# Side-chain recognition between a minibinder and a bacterial dehydrogenase

The target was a bacterial dehydrogenase, or possibly a single domain of one. Its binding site was a largely helical surface where charged and hydrophobic side chains lay close together.

Target sequence: MRFIAMVRANRASEAGEMPSEKLLTEMGNFNEELVRAGVMLAGEGLHPSRNGARIRYEGDKRTVIDGPFTETKELIAGFWLLQCASLEEAVEWLKRAPNPFEDGASEVEIRRVFEAEDFGEEFTPELREQEARQRAQMADKH

Starting minibinder, 71 residues: MSEAERRLNRAERLIAGRAVSDEEGLEILNGFIREFGERYEANPNDKDAARLRLKTVDIYIRLLDRIKAAQ

This is the structural model for those sequences.
Amino acid sequence: MRFIAMVRANRASEAGEMPSEKLLTEMGNFNEELVRAGVMLAGEGLHPSRNGARIRYEGDKRTVIDGPFTETKELIAGFWLLQCASLEEAVEWLKRAPNPFEDGASEVEIRRVFEAEDFGEEFTPELREQEARQRAQMADKH
Amino acid sequence: MSEAERRLNRAERLIAGRAVSDEEGLEILNGFIREFGERYEANPNDKDAARLRLKTVDIYIRLLDRIKAAQ
């Protein structure tokens, strides 16, 4: 199973305040524990939303909305992609993370990622094979 | 108790008793994490594999905490 763990953005991260050297060191050590255990598939910090965009889909219409975005409570500042056997396991790993905002309040939301087996019959054998080729091609590029 | 769980419990005792170094202990437990993860991926209905993986992760985390406390 794969899980995405999403760090909630706050006012400081949206203002572009950089993590301290202390936090970067502690986070690096935590990420090393995850990598060593074979749990971490990916992990990145994100730019503030002013450097982002949204695409709104309305039938055939596509509207680009440049950041910043006003609903900061739904924004993320970073993420992990984890290889775990359960949500409980993912929670136990993430409880070890340093506070992403040092001495402020922080929140990490953990959600299970869909696998091919989670889709119904509409995800045909041909579509599953296509996805498998795409994943293999992505792994070979780097 | 299964043979897989007996092997894990033996490893836990060796690590707790310091019969192996902390570094060796982490490598042994990482081997179990991979084994039980692969078992679960091969058969998602294997509740024993999922349970043993979580048990292994718990032991791993306790060892990490022991290492950190010694610094």

The target's helices contributed E33, R36, A37, E88, E89, E92, W93 and R96 to the site, its strands M1 and Q83, and its loops V39 and A85. The binder faced them with its second and third helices. Each design was made from, and compared with, the best one so far, called the template. All structures and binding effects came from computation rather than measurement.

## Design 1: Y60I

Benchmarked against the starting template, the Y60I variant ranked lower for predicted binding. Y60, on the binder's third helix, had rested against target A37 and W93, whereas the isoleucine variant could not be placed reliably on the target. A short, branched side chain probably could not cover this hydrophobic patch as an aromatic ring did. Tyrosine was retained.

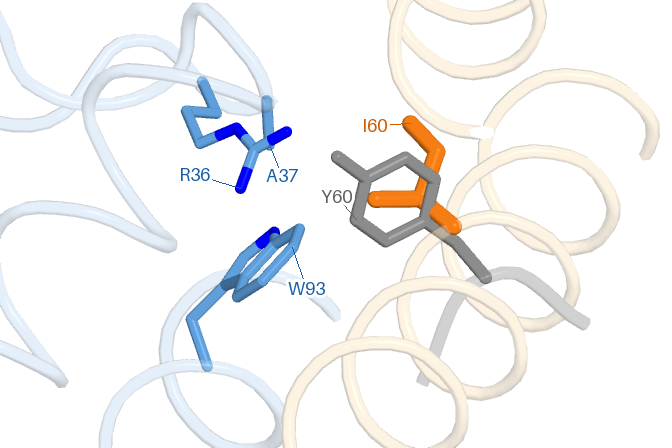
Y60I beside target R36, A37 and W93, with the old side chain in gray, the new one in orange and target residues in blue. Each close-up shows one of several predicted models, with close polar atoms joined by dashes; some don't hold up in repeat predictions, and the text doesn't count them.

## Design 2: D65M

Grafting D65M onto the template loosened its predicted grip on the target. Binder D65, late in the third helix, had formed a salt bridge with target R96. The variant yielded no dependable model of the complex, but methionine carries no charge, so loss of that pairing was a plausible cause. Aspartate stayed.

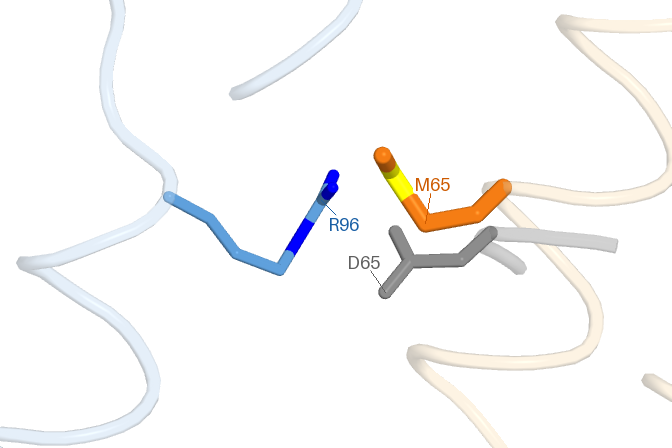
The D65M substitution with target R96.

## Design 3: N30R

Carrying N30R, the binder was expected to attach about as firmly as before. N30, on its second helix, had hydrogen-bonded to the backbone of target R36. Arginine instead formed a salt bridge with target E33 and lay against R36, bringing like charges together, while binder L26 lost its contact with R36. The gains and penalties may have cancelled, and the substitution was not adopted.

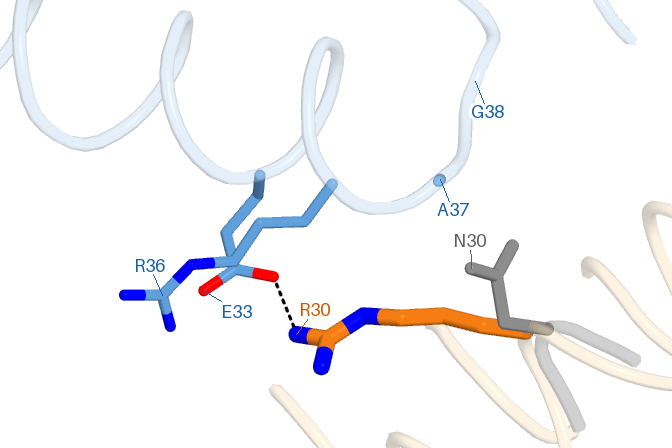
N30R beside target E33, R36, A37 and G38.

## Design 4: Y60Q

The Y60Q variant was predicted to bind less avidly than the template. It gave no trustworthy bound arrangement to compare with the packing of binder Y60 on target A37 and W93. Glutamine is polar and flexible, and like isoleucine it lacks a broad aromatic face, which suggested that the ring mattered here. Y60 remained.

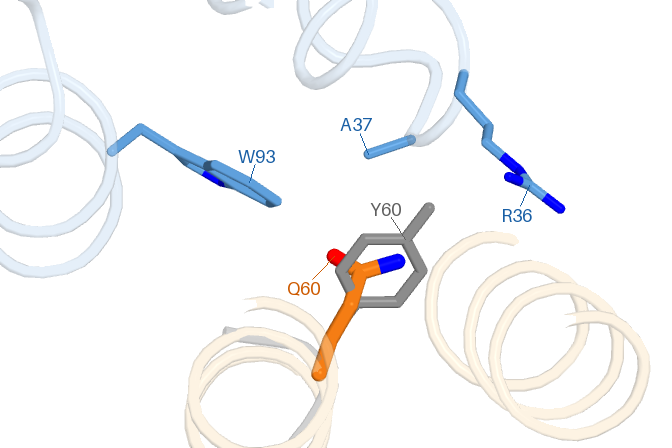
Y60Q laid onto the template's pose, with target R36, A37 and W93.

## Design 5: V57Y

With V57Y applied, modelled binding was reduced. Binder V57 sat in the third helix against target E89 and W93, and the tyrosine variant's position on the target was uncertain. A large ring may not have fitted a space that accommodated valine. The template was unchanged.

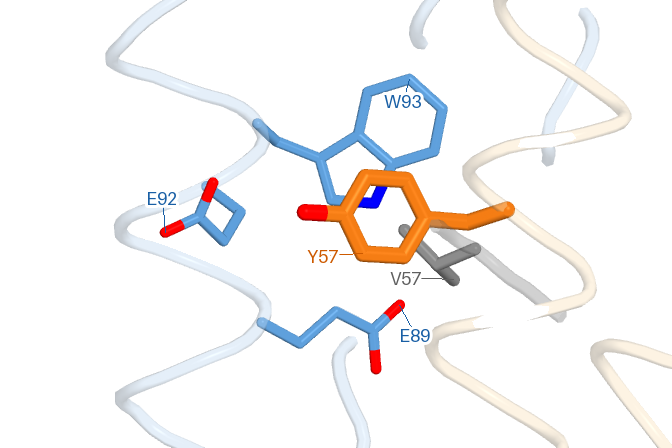
V57Y among target E89, E92 and W93.

## Design 6: V57N

Set against the template, the V57N variant ranked lower for computed binding. Asparagine is near valine in size, but no reliable complex emerged to show it taking over the contacts with target E89 and W93. Burying a polar amide costs favorable interactions with water, so the position seemed to need hydrophobic character as well as compactness. Valine was kept.

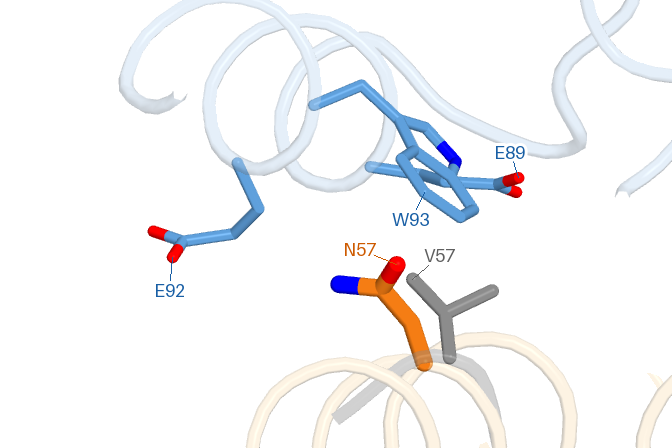
V57N superposed on the template's pose, with target E89, E92 and W93.

## Design 7: I33W

Introducing I33W into the template weakened its predicted hold on the target. Binder I33, in the second helix, had only grazed target A37, and the variant could not be positioned with confidence. A light contact need not mean spare room: the bulky indole may have crowded the interface or disturbed the binder's own helices. Isoleucine stayed.

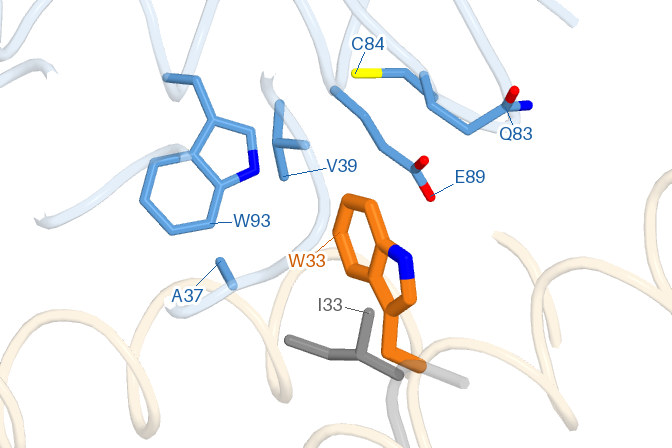
Binder substitution I33W with target A37, V39, Q83, C84, E89 and W93.

## Design 8: L54N

Bearing L54N, the binder was expected to attach less firmly. L54, on its third helix, had leaned on target E88 and E89, while the variant's binding mode was unresolved. Glutamates offer nonpolar methylene groups beneath their charged tips, and leucine probably covered these better than the smaller, polar asparagine could. Leucine was retained.

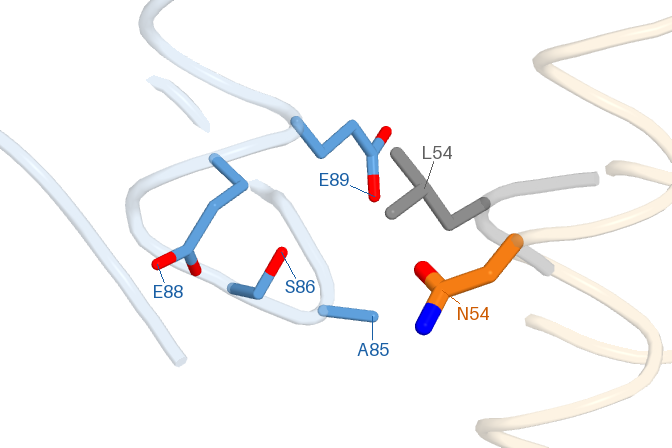
L54N near target A85, S86, E88 and E89.

## Design 9: R53N

The R53N variant was predicted to bind about as well as the template. Binder R53, on the third helix, had hydrogen-bonded to the backbone of target Q83, packed against A85 and E89, and formed a salt bridge with E89. Asparagine merely brushed A85 and E89.

Elsewhere, binder K68 gained a salt bridge with target E33 while nearing the like charge of target R96, and binder I61 lost contact with target E92. The new bridge may have offset some of the losses, although the contacts did not fully explain the tie. The template kept R53.

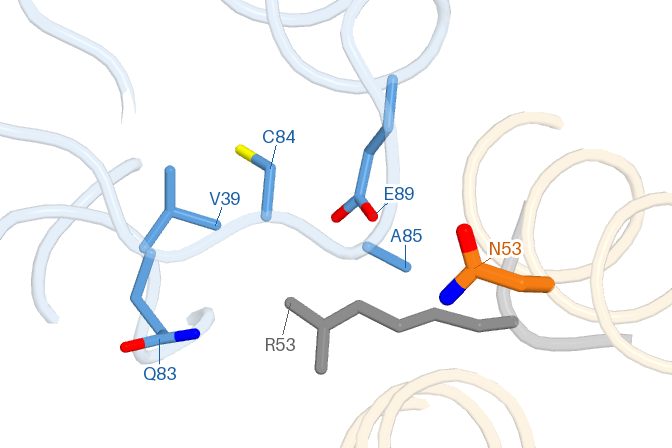
R53N with target V39, Q83, C84, A85 and E89.

## Design 10: N30E

With N30E applied, predicted binding was greatly enhanced. Where binder N30 had hydrogen-bonded to the backbone of target R36, glutamate packed against that arginine and formed a salt bridge with it. Binder E41 also gained a hydrogen bond to target Q83. Arginine at position 30 had likewise lain against R36 without net benefit, so the advantage probably came from combining reach with a complementary charge. This design became the template.

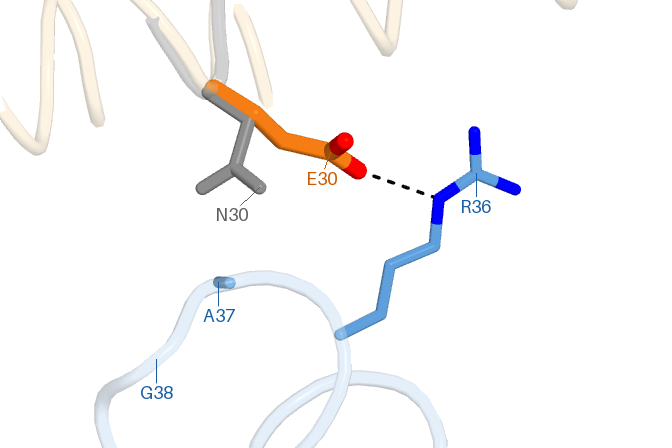
N30E beside target R36, A37 and G38.

## Design 11: R53W

Benchmarked against the new template, the R53W variant ranked far lower for predicted binding. Binder R53 had linked the backbone of target Q83 with A85 and E89, but no credible placement was found for the variant. Tryptophan is rigid and uncharged, and may have been both hard to accommodate and poorly suited to the acidic E89. It was not carried forward.

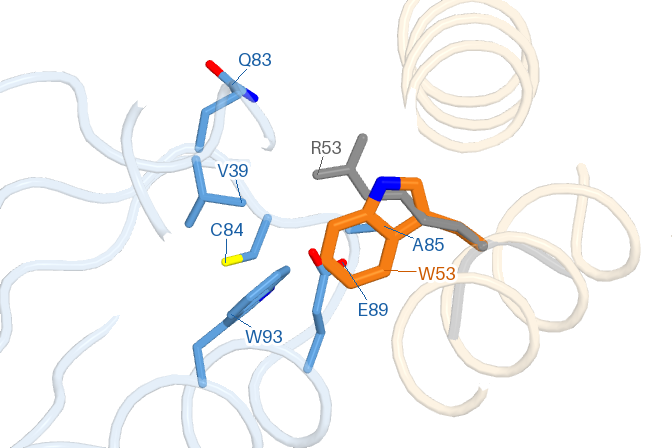
R53W laid onto the template's pose, with target V39, Q83, C84, A85, E89 and W93.

## Design 12: R53M

Grafting R53M onto the template greatly loosened its modelled grip. The bound geometry was again uncertain. Methionine preserves much of arginine's length and flexibility, but can neither form the salt bridge to target E89 nor donate a side-chain hydrogen bond to the backbone of target Q83. Since polar asparagine had been tolerated in the earlier template, the position appeared to disfavor hydrophobic replacements. Arginine stayed.

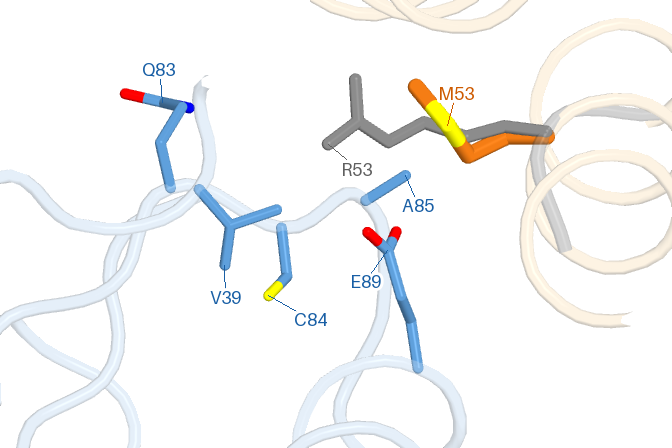
R53M overlaid on the template's pose, with target V39, Q83, C84, A85 and E89.

## Design 13: D58R

Carrying D58R, the binder was predicted to attach more firmly. D58, on its third helix, had made no persistent contact with the target, whereas arginine reached target E92 and formed a salt bridge. Replacing a short acidic side chain with a long basic one plausibly suited this glutamate-rich stretch of the target. The design became the template, now holding N30E and D58R.

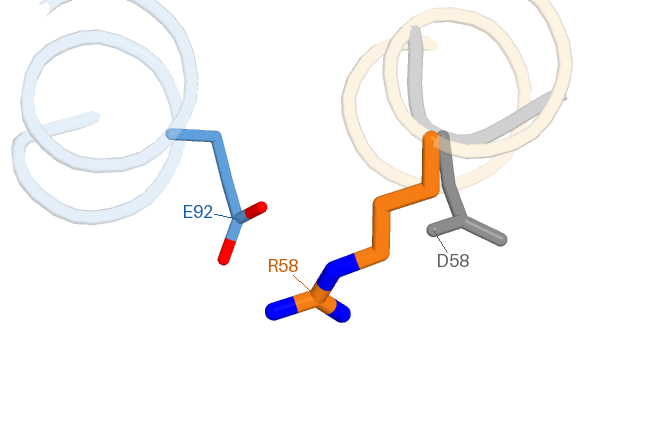
The D58R substitution with target E92.

## Design 14: R58K

The R58K variant was expected to bind about as avidly as the template. In place of arginine's salt bridge to target E92, lysine paired with target E88 while resting against E92. With neighboring glutamates available, a long, positively charged side chain seemed to matter more than its exact partner. The template retained R58.

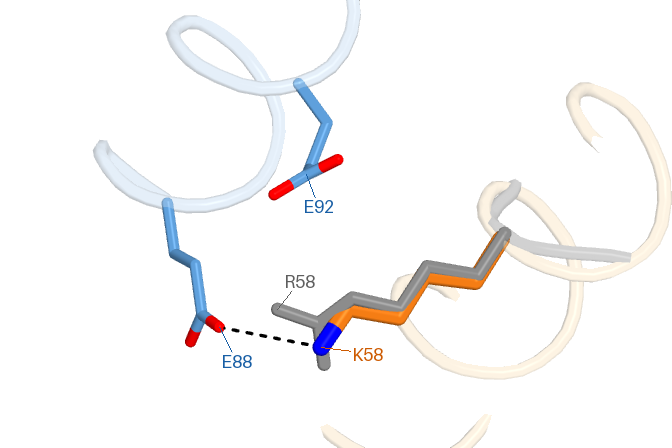
R58K with target E88 and E92.

## Design 15: Y40V

With Y40V in place, computed binding was enhanced. Binder Y40, on the second helix, had contacted target M1 and A85, and valine kept only the contact with A85. The contacts alone did not explain the gain, though a compact side chain may have sat more easily against this loop residue. Y40V joined N30E and D58R in the template.

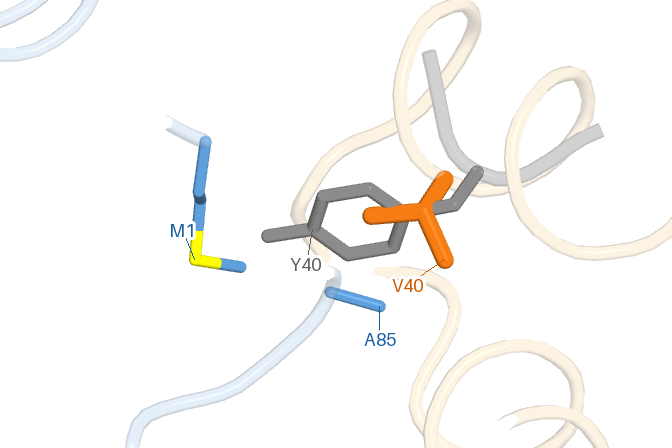
Y40V near target M1 and A85.

## Design 16: E30D

Compared with the template, the E30D variant ranked far lower for predicted binding. Aspartate, shorter by a methylene group, kept the salt bridge to target R36 but no longer packed against it. Binder Y60 gained a hydrogen bond to R36, while binder E41 lost its hydrogen bonds to target Q83 and the backbone of target M1. Maintaining the bridge with a shorter side chain may have shifted the binder at the expense of contacts farther along its helix. Glutamate was kept.

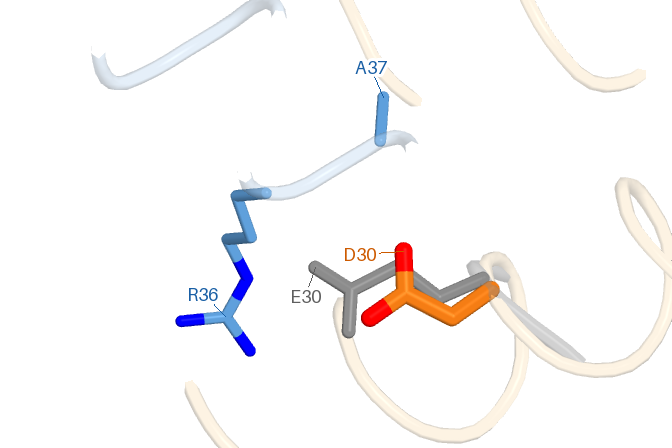
E30D beside target R36 and A37.

## Design 17: E30S

Placing E30S in the template loosened its predicted grip. Serine made only glancing contact with target R36, giving up glutamate's packing and salt bridge. Binder R58 gained a salt bridge with target E88 but lost the packing it had against target E92. The penalty was smaller than with aspartate, perhaps because serine left the hydrogen bonds of binder E41 intact. Both results suggested that length mattered alongside charge, and E30 remained.

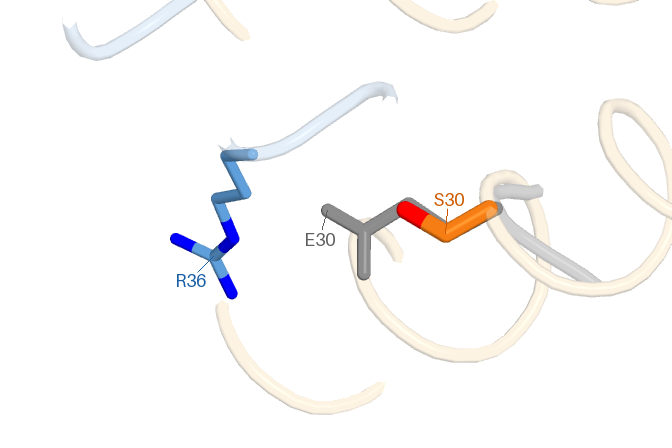
The E30S substitution with target R36.

## Design 18: V57L

Bearing V57L, the binder was expected to attach far less firmly. Leucine lay against target E89 and W93, as valine had. However, binder E41 lost its hydrogen bonds to target Q83 and the M1 backbone, and binder R58 ceased to pack against target E92. The extra bulk may have wedged the surfaces apart, a reading consistent with the earlier tyrosine result. Valine stayed.

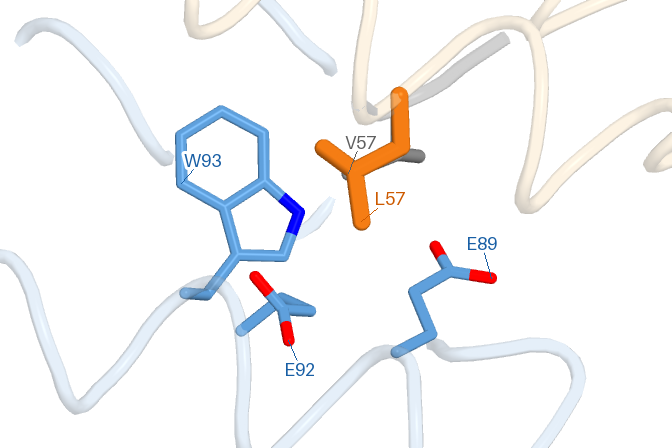
V57L among target E89, E92 and W93.

## Design 19: R53N

Made in the current background, the R53N variant was predicted to bind less avidly than the template. Asparagine contacted target A85 and hydrogen-bonded to target E89, but lacked arginine's salt bridge and packing with E89 and its bond to the target's Q83 backbone. The same substitution had been neutral in design 9, where binder K68 gained a salt bridge. No such gain appeared here, which may account for the difference. R53 was retained.

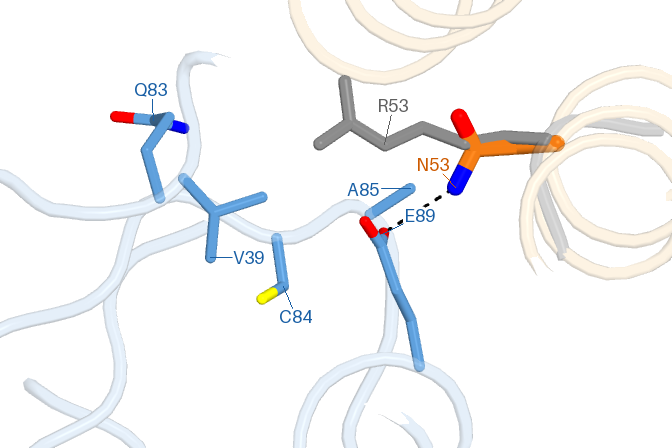
R53N beside target V39, Q83, C84, A85 and E89.

## What the target asked of a binder

The best design overall was design 15, which combined N30E, Y40V and D58R and ranked far above the start for predicted binding. Its interface was modelled with confidence.

Final sequence: MSEAERRLNRAERLIAGRAVSDEEGLEILEGFIREFGERVEANPNDKDAARLRLKTVRIYIRLLDRIKAAQ

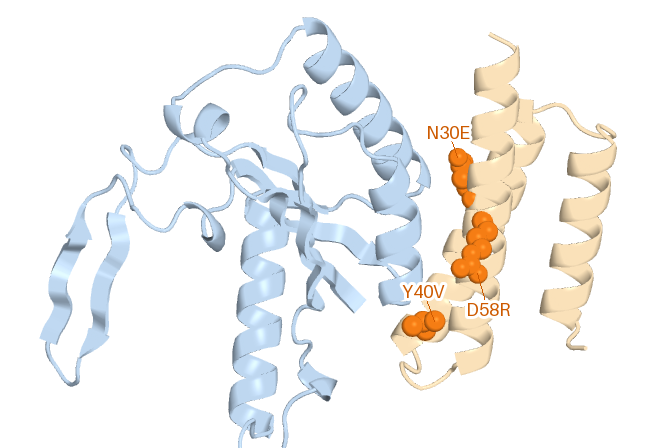
The whole final complex, with the target in pale blue, the binder in pale orange and side chains that differ from the start as orange spheres.

The predictions favored a closely fitted hydrophobic face on the binder's third helix: leucine at 54 against target E88 and E89, compact valine at 57 against target E89 and W93, and aromatic tyrosine at 60 against target A37 and W93. Binder I61 and L64 extended this face toward target R96, though neither was varied.

Around that face, they favored complementary charges of sufficient reach: glutamate at 30 for target R36, arginine at 53 for target E89 and the Q83 backbone, arginine or lysine at 58 for target E92 or E88, and aspartate at 65 for target R96. Valine was preferred to tyrosine at 40, beside target A85. Binder E23 and L26 also engaged target R36, and binder E41 hydrogen-bonded to target M1 and Q83, but their contributions were not tested directly.

The changes to avoid, by these predictions, were added bulk at binder positions 33 and 57, a polar amide at 54 or 57, loss of the ring at 60, hydrophobic replacements at 53 or 65, and a shortened side chain at 30. Even the conservative substitutions E30D and V57L carried large predicted penalties, so size appeared to need matching as carefully as chemistry.